Interviewer: The target is a YD repeat-containing protein from Bacillales.

Target sequence: MAVFVLMLKEFEDEERVVYQYGPNEDLMGRIEYDKKNGVINQLSQIDSQEFADEFFFKRAGRRLSRMIIKENQNFVDRTTIES

Starting nanobody, numbered sequentially along the chain: QVQLVESGGGLVQAGGSLRLSCAASGLVSRIRAMAWFRRAPGKEREFVAAILVRDGSTYYADSVKGRFTISRDHAKNTVSLQMNSLRPEDTAVYYCAASLVIYGNLIYDEEFYDYWGQGTRVTVSA

Here is the predicted structure of the unmutated complex.
């Protein structure tokens, strides 16, 4: 059965971009890209016994990395990752 | 585009030393971390060592701590792995990898490296 990761842009400014990520809109962790330092940071974890945060965070991190490296830093408002 | 080319592999007796090198070319100013991974026969590729470009911080797999040293020549965009006290279980193809974004504690995970070399073979005989 396929599992997907939903990412929703929380905000973006000159210093960073922040996404919520998770299995659905009601259960989200937060991930950021610090534009100045070139670092992806986890701001908060998904808090759930059913969904392992690490699985979702890794996939969100990889998708965010593609926006940074392959998509010319075009940070879309909403995206999903199917795994 | 970043290209990575490894060199320095070969055959060495247990207890011996080898020095691997990895030369980066292309868009090298975008590189944020460089690492070595290895794949032993019949095993999955595993993390060996990494170095951060910005501050030179180094990270090692437990199995190689104290024996291997990663270093970087900033001027030449070259990373090296000095391997001392080699053991037969160090036998593997060694791969150089580079990441354009630092992922905090995920530096050990091969999934987060964007560019890879073709590998260089190291054989350690008993």

Every structure and binding effect discussed here is predicted by computation, not measured.

What does Tyr113Glu/Tyr115Gln, in the binder's CDR3 loop, do?

Designer: The variant ranks lower, so the starting nanobody remains the working design. Aromatic rings give way to polar side chains, but neither molecule can be placed reliably on the target, so contacts cannot explain the drop.

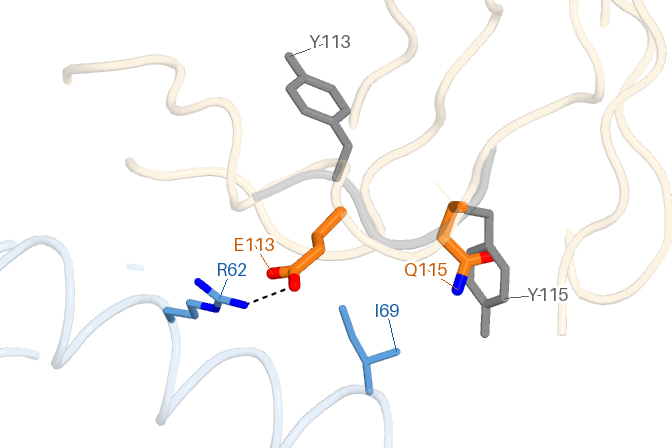
Tyr113Glu/Tyr115Gln with the old binder laid onto the new pose, showing old side chains in gray, new ones in orange, and target Arg62 and Ile69 in blue. The close-ups each come from a single predicted structure, whose polar contacts are dashed; the text counts only contacts that most of the models share.

Interviewer: How about Arg54His/Asp109Glu, in CDR2 and CDR3?

Designer: The predicted effect is about neutral, and neither mutation is kept. Histidine removes most of a positive charge and glutamate lengthens an acid, but the binding mode remains uncertain.

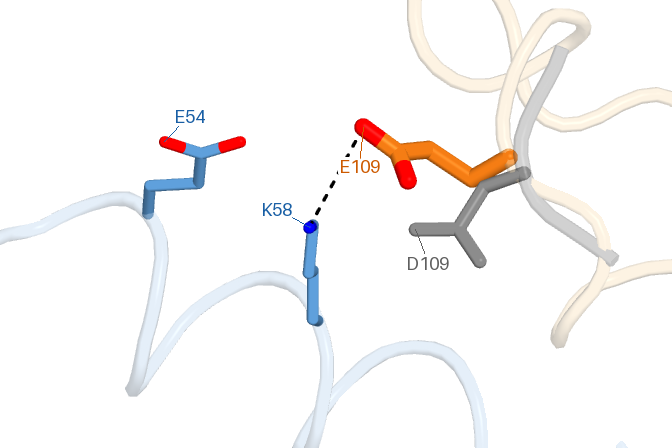
Asp109Glu with target Glu54 and Lys58.

Interviewer: And Tyr103Val alone, in CDR3?

Designer: It ranks far higher and becomes the working design. The nanobody now has a credible position, with Val103 resting against target Ile40 and Phe57. A compact, branched hydrophobic group plausibly fits where tyrosine is too bulky, and valine also favors an extended backbone suited to lying beside a target strand.

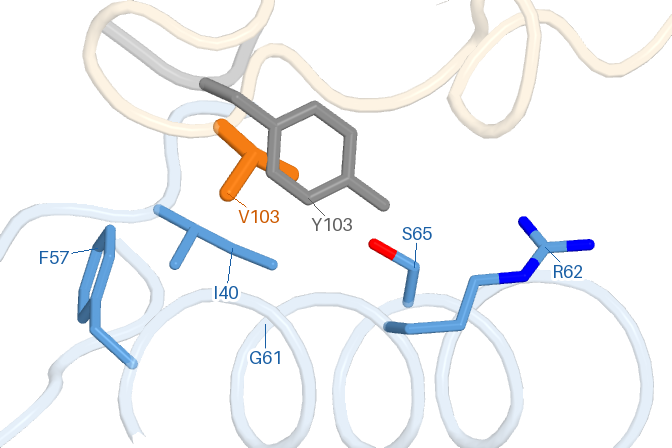
Tyr103Val with target Ile40, Phe57, Gly61, Arg62 and Ser65.

Interviewer: What comes of Asn105Leu/Asp114Gln in the same loop?

Designer: The predicted effect is negative, and both are dropped. Binder residue 105 has no lasting contact in either form, while residue 114 lies against target Ile69 before and after. The contacts don't reveal which mutation costs more, or why.

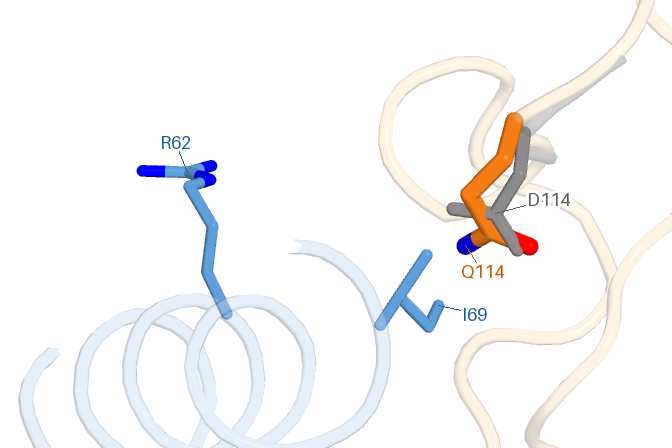
Asp114Gln with target Arg62 and Ile69.

Interviewer: What about Val53Trp/Gly104Gln, in CDR2 and CDR3?

Designer: The modelled interface improves, and both join the working design. Gln104 keeps glycine's backbone hydrogen bond to target Ile40, adds packing against target Asn41 and Gln42, and hydrogen-bonds to the latter's backbone. A long amide seems suited to this polar stretch of strand. Binder Arg54 also gains a hydrogen bond to the backbone of target Lys36. Residue 53 makes no stable contact either way, but tryptophan could act indirectly, so the credit belongs to the pair.

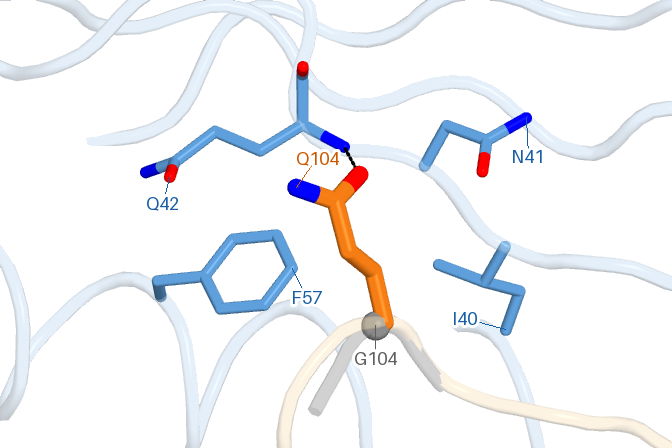
Gly104Gln with target Ile40, Asn41, Gln42 and Phe57.

Interviewer: How does Val101Ile/Gln104Gly fare in CDR3?

Designer: It ranks far lower and is discarded. Val101 sits among target Tyr33, Ile40, Ile68 and Ile69; the larger isoleucine trades Tyr33 for Ser65. Gly104 retains only the backbone bond to target Ile40. Binder Ile102 also loses target Val39, and binder Arg54 loses its backbone partner. The loop may seat less well, though either mutation could be responsible.

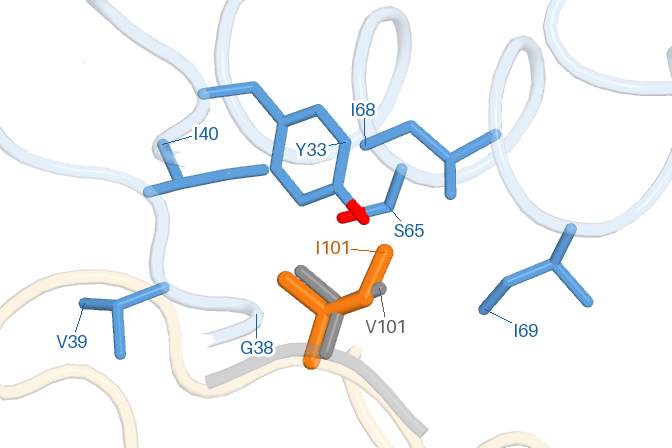
Val101Ile with target Tyr33, Ile40, Ser65, Ile68 and Ile69.

Interviewer: What happens with Arg30Asp/Ile102Asn, in CDR1 and CDR3?

Designer: The predicted effect is strongly negative, so the working design stays. The variant has no dependable placement. Beforehand, Arg30 only grazes target Ile68, whereas Ile102 pairs its backbone with target Gly38 and Ile40 and leans on Val39. Polar asparagine may support that strand pairing poorly, but the charge reversal at 30 could matter too.

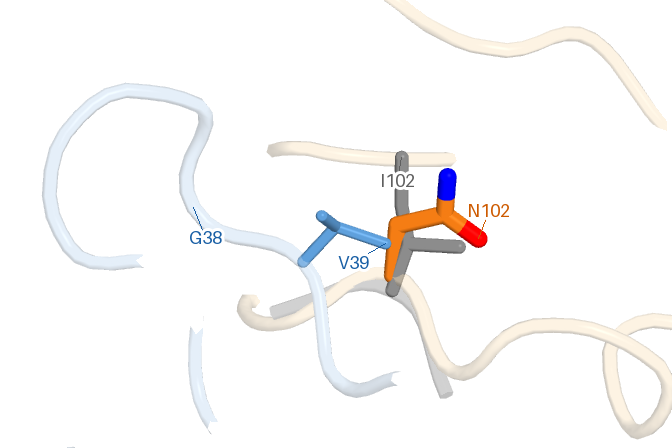
Ile102Asn with target Gly38 and Val39.

Interviewer: And Arg32Gln/Asp109Glu/Asp114Tyr, across the same loops?

Designer: This variant ranks lower and is set aside. Arg32 rests on target Gly38, while glutamine only brushes it and Asn37. Glu109 preserves the salt bridge to target Lys58, and Tyr114 turns marginal contact into packing against target Ser65, Ile69 and Lys70. Binder Arg54 loses its hydrogen bond. Extra packing in one place evidently doesn't guarantee an overall gain.

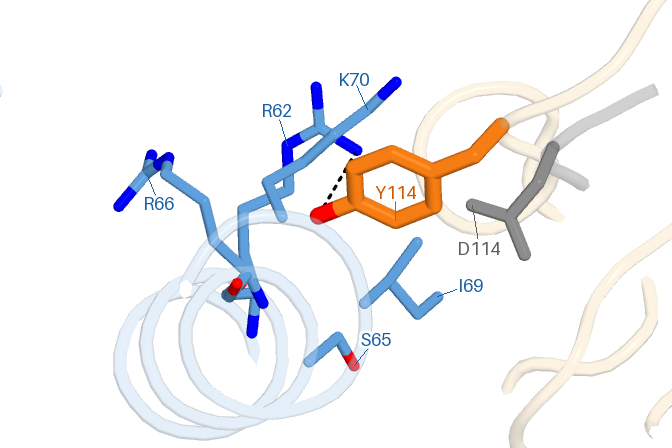
Asp114Tyr with target Arg62, Ser65, Arg66, Ile69 and Lys70.

Interviewer: What does Arg32Leu/Glu111Leu do?

Designer: The modelled interface deteriorates sharply, and neither is retained. Leu32 still touches target Gly38. In CDR3, Leu111 keeps a backbone hydrogen bond to target Arg62 but cannot form glutamate's salt bridge with it, and binder Arg54 again loses its bond. Removing an acid beside this basic helix is a likely cost, though it isn't isolated.

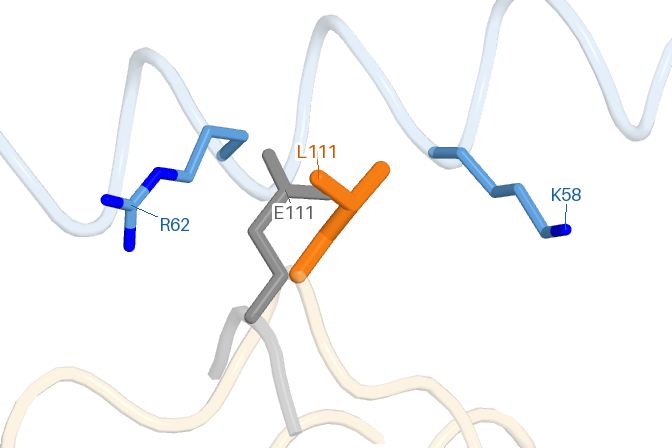
Glu111Leu with target Lys58 and Arg62.

Interviewer: How about Ala33Leu/Ser99Ala, in the binder's CDR1 and CDR3?

Designer: The pair ranks higher and is carried forward. Neither position holds a contact with the target before or after, so the interface offers no direct explanation. The more hydrophobic side chains might help support the loops from within the nanobody.

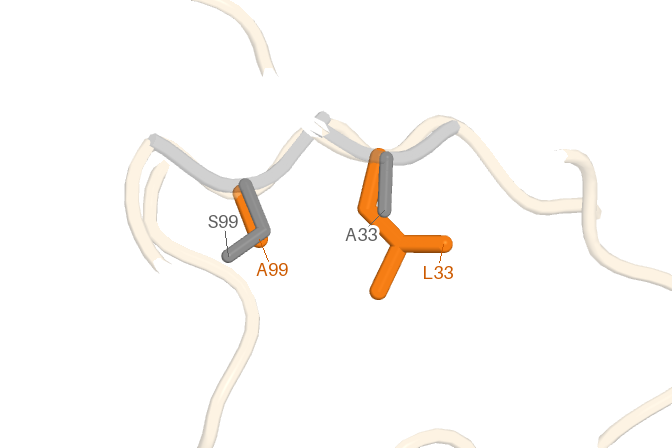
Ala33Leu/Ser99Ala, with no target residue close enough to draw.

Interviewer: What follows from Asp109Ile/Phe112Tyr/Asp114Gly, all in CDR3?

Designer: A large negative predicted effect, leaving the working design as it is. The binding mode becomes uncertain. Isoleucine removes the charge that pairs Asp109 with target Lys58. Tyrosine adds a hydroxyl where Phe112 lies across target Lys58, Gly61 and Arg62, and glycine adds flexibility where Asp114 skims target Ile69. Any of these could loosen the hold on the helix.

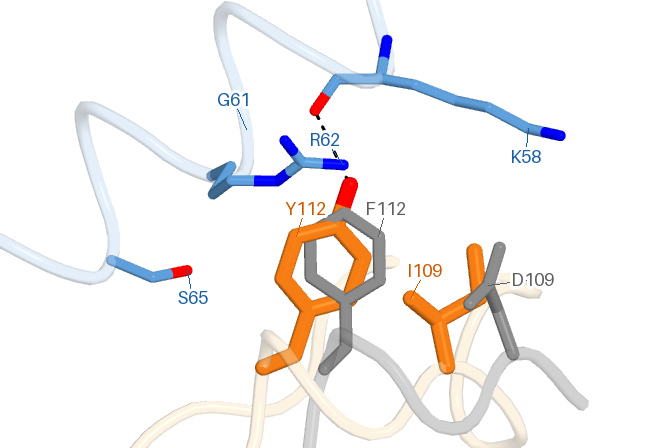
Asp109Ile/Phe112Tyr with target Lys58, Gly61, Arg62 and Ser65.

Interviewer: And Leu52Asn/Ser57Thr, in the binder's CDR2?

Designer: The ranking hardly moves, and the pair isn't adopted. Neither position engages the target consistently in either form, which fits their tolerance of these mutations.

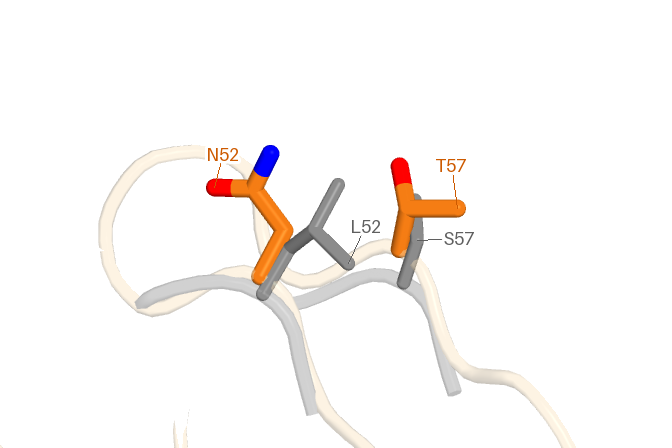
Leu52Asn/Ser57Thr, with no target residue close enough to draw.

Interviewer: What does Leu52Asn do by itself?

Designer: Its predicted effect is essentially neutral, so the working design keeps leucine. Residue 52 still has no lasting target contact. Binder Arg54 loses its hydrogen bond to target Lys36 without an evident penalty, suggesting that this bond alone doesn't explain the earlier drops.

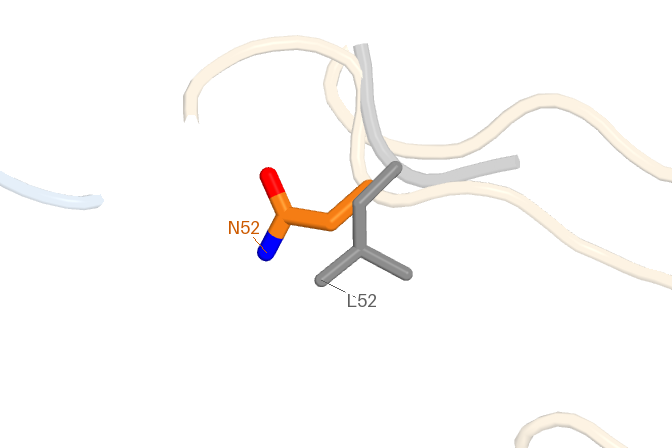
Leu52Asn, with no target residue within drawing range.

Interviewer: What about Arg30Asn/Val101Thr/Val103Ala?

Designer: It ranks far lower and is not kept. No trustworthy pose remains. Threonine resembles Val101 in shape but would bring a hydroxyl among target Tyr33, Ile40, Ile68 and Ile69. Alanine lacks the branches that Val103 sets against target Ile40 and Phe57. Since Arg30 only brushes target Ile68 and Ile69, I suspect weakened hydrophobic packing, without being able to separate the mutations.

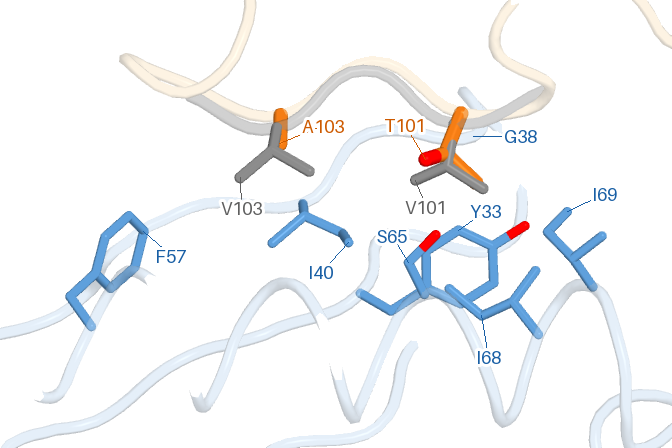
Val101Thr/Val103Ala with target Tyr33, Ile40, Phe57, Ile68 and Ile69.

Interviewer: How does Asp109Trp/Asp114Ile turn out?

Designer: The modelled interface deteriorates greatly, and both are dropped. Trp109 lies against target Lys58 but cannot replace aspartate's salt bridge, while Ile114 makes fuller contact with target Ile69. Binder Glu111 also loses a salt bridge to Lys58, binder Phe112 loses its packing there, and binder Gln104 stops packing against target Gln42. Hydrophobic bulk appears a poor substitute for charge pairing around that lysine.

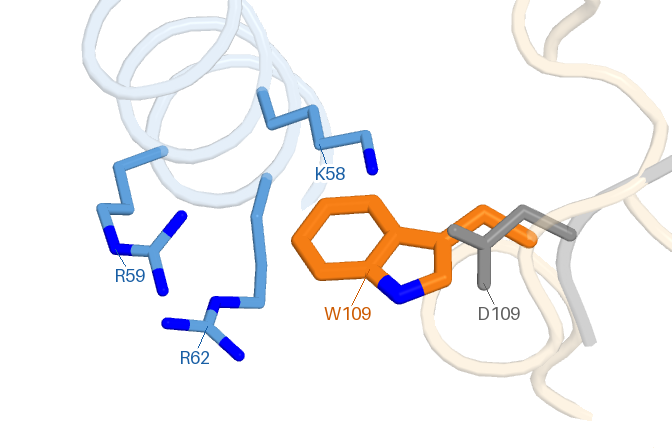
Asp109Trp with target Lys58, Arg59 and Arg62.

Interviewer: And Val101Met/Gln104Asn/Glu111Asp?

Designer: The predicted effect is negative, so none is carried forward. Met101 gains target Val39 but loses Ile69. Asn104 keeps the backbone pairing and hydrogen-bonds to target Asn41, yet no longer reaches Gln42. Asp111 touches target Arg62 without glutamate's salt bridges to Lys58 and Arg62. Binder Ile102 and Arg54 lose their bonds to target Gly38 and Lys36, respectively. Each mutation preserves chemical class, so length and shape seem to matter too.

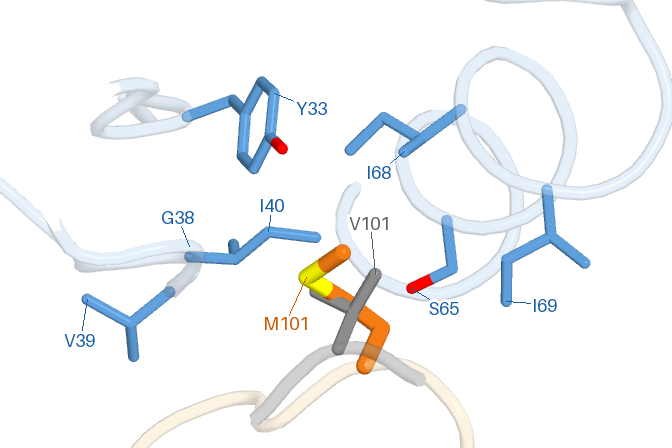
Val101Met with target Tyr33, Val39, Ile40, Ile68 and Ile69.

Interviewer: What happens with Leu52Asn/Tyr108Asp/Asp114Gln?

Designer: It ranks higher and becomes the working design. Gln114 settles against target Ile69, which aspartate only grazes, while residues 52 and 108 have no stable contact before or after. Binder Asn105 gains a hydrogen bond to target Gln42 as binder Gln104 gives up its contacts with target Asn41 and Gln42. Asp108 might complement the basic helix at a distance, but the cause is unresolved: Leu52Asn is neutral alone, and Asp114Gln also appears in a lower-ranking variant.

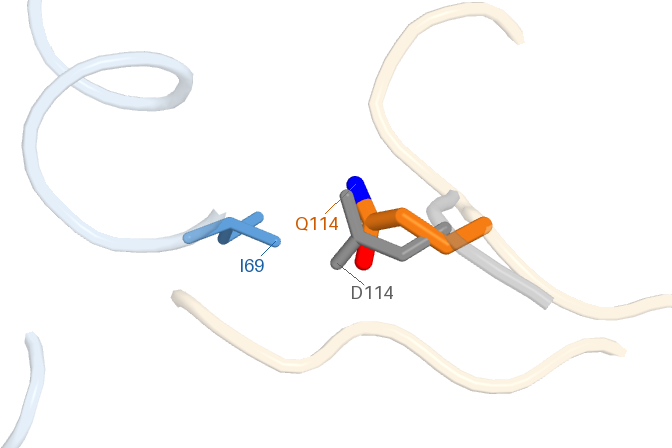
Asp114Gln with target Ile69.

Interviewer: Which design is best overall?

Designer: This one, which ranks far above the start and has a confidently predicted interface. It carries Ala33Leu/Leu52Asn/Val53Trp/Ser99Ala/Tyr103Val/Gly104Gln/Tyr108Asp/Asp114Gln.

Final sequence: QVQLVESGGGLVQAGGSLRLSCAASGLVSRIRLMAWFRRAPGKEREFVAAINWRDGSTYYADSVKGRFTISRDHAKNTVSLQMNSLRPEDTAVYYCAAALVIVQNLIDDEEFYQYWGQGTRVTVSA

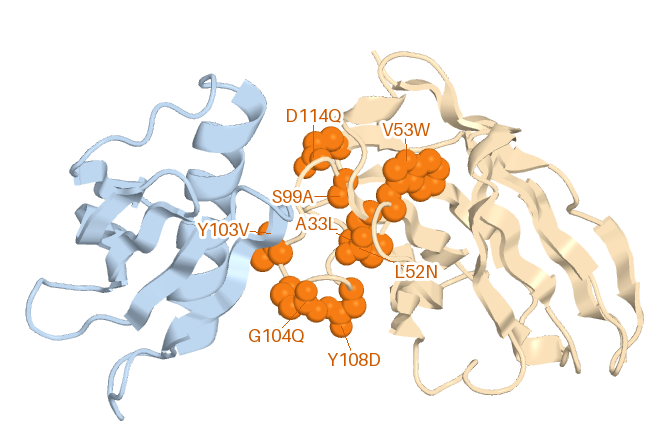
The whole final complex, with the target pale blue, the binder pale orange, and side chains that differ from the start as orange spheres.

Interviewer: So what does this target want from a binder?

Designer: The predictions favor a CDR3 that pairs with the target's strand and covers the neighboring helix. Binder Ile102 and Gln104 provide the backbone bonds along target Gly38 and Ile40. Beside them, compact hydrophobic side chains are preferred: Val101 against target Tyr33, Ile40, Ile68 and Ile69, and Val103 against target Ile40 and Phe57. Tyr103Val is the only gain traced to a single mutation.

On the helix, they favor binder Asp109 facing target Lys58, and Glu111, long enough to reach both Lys58 and Arg62. Binder Leu100, Leu106 and Phe112 supply nonpolar packing, and binder Gln114 rests on target Ile69. Amides at binder positions 104 and 105 appear to suit the polar surface around target Gln42.

The changes to avoid, mostly inferred from combined mutations, are tyrosine or alanine at binder position 103, larger residues at 101, polar ones at 101 or 102, hydrophobic replacements for the acids at 109 and 111, and a shorter acid at 111.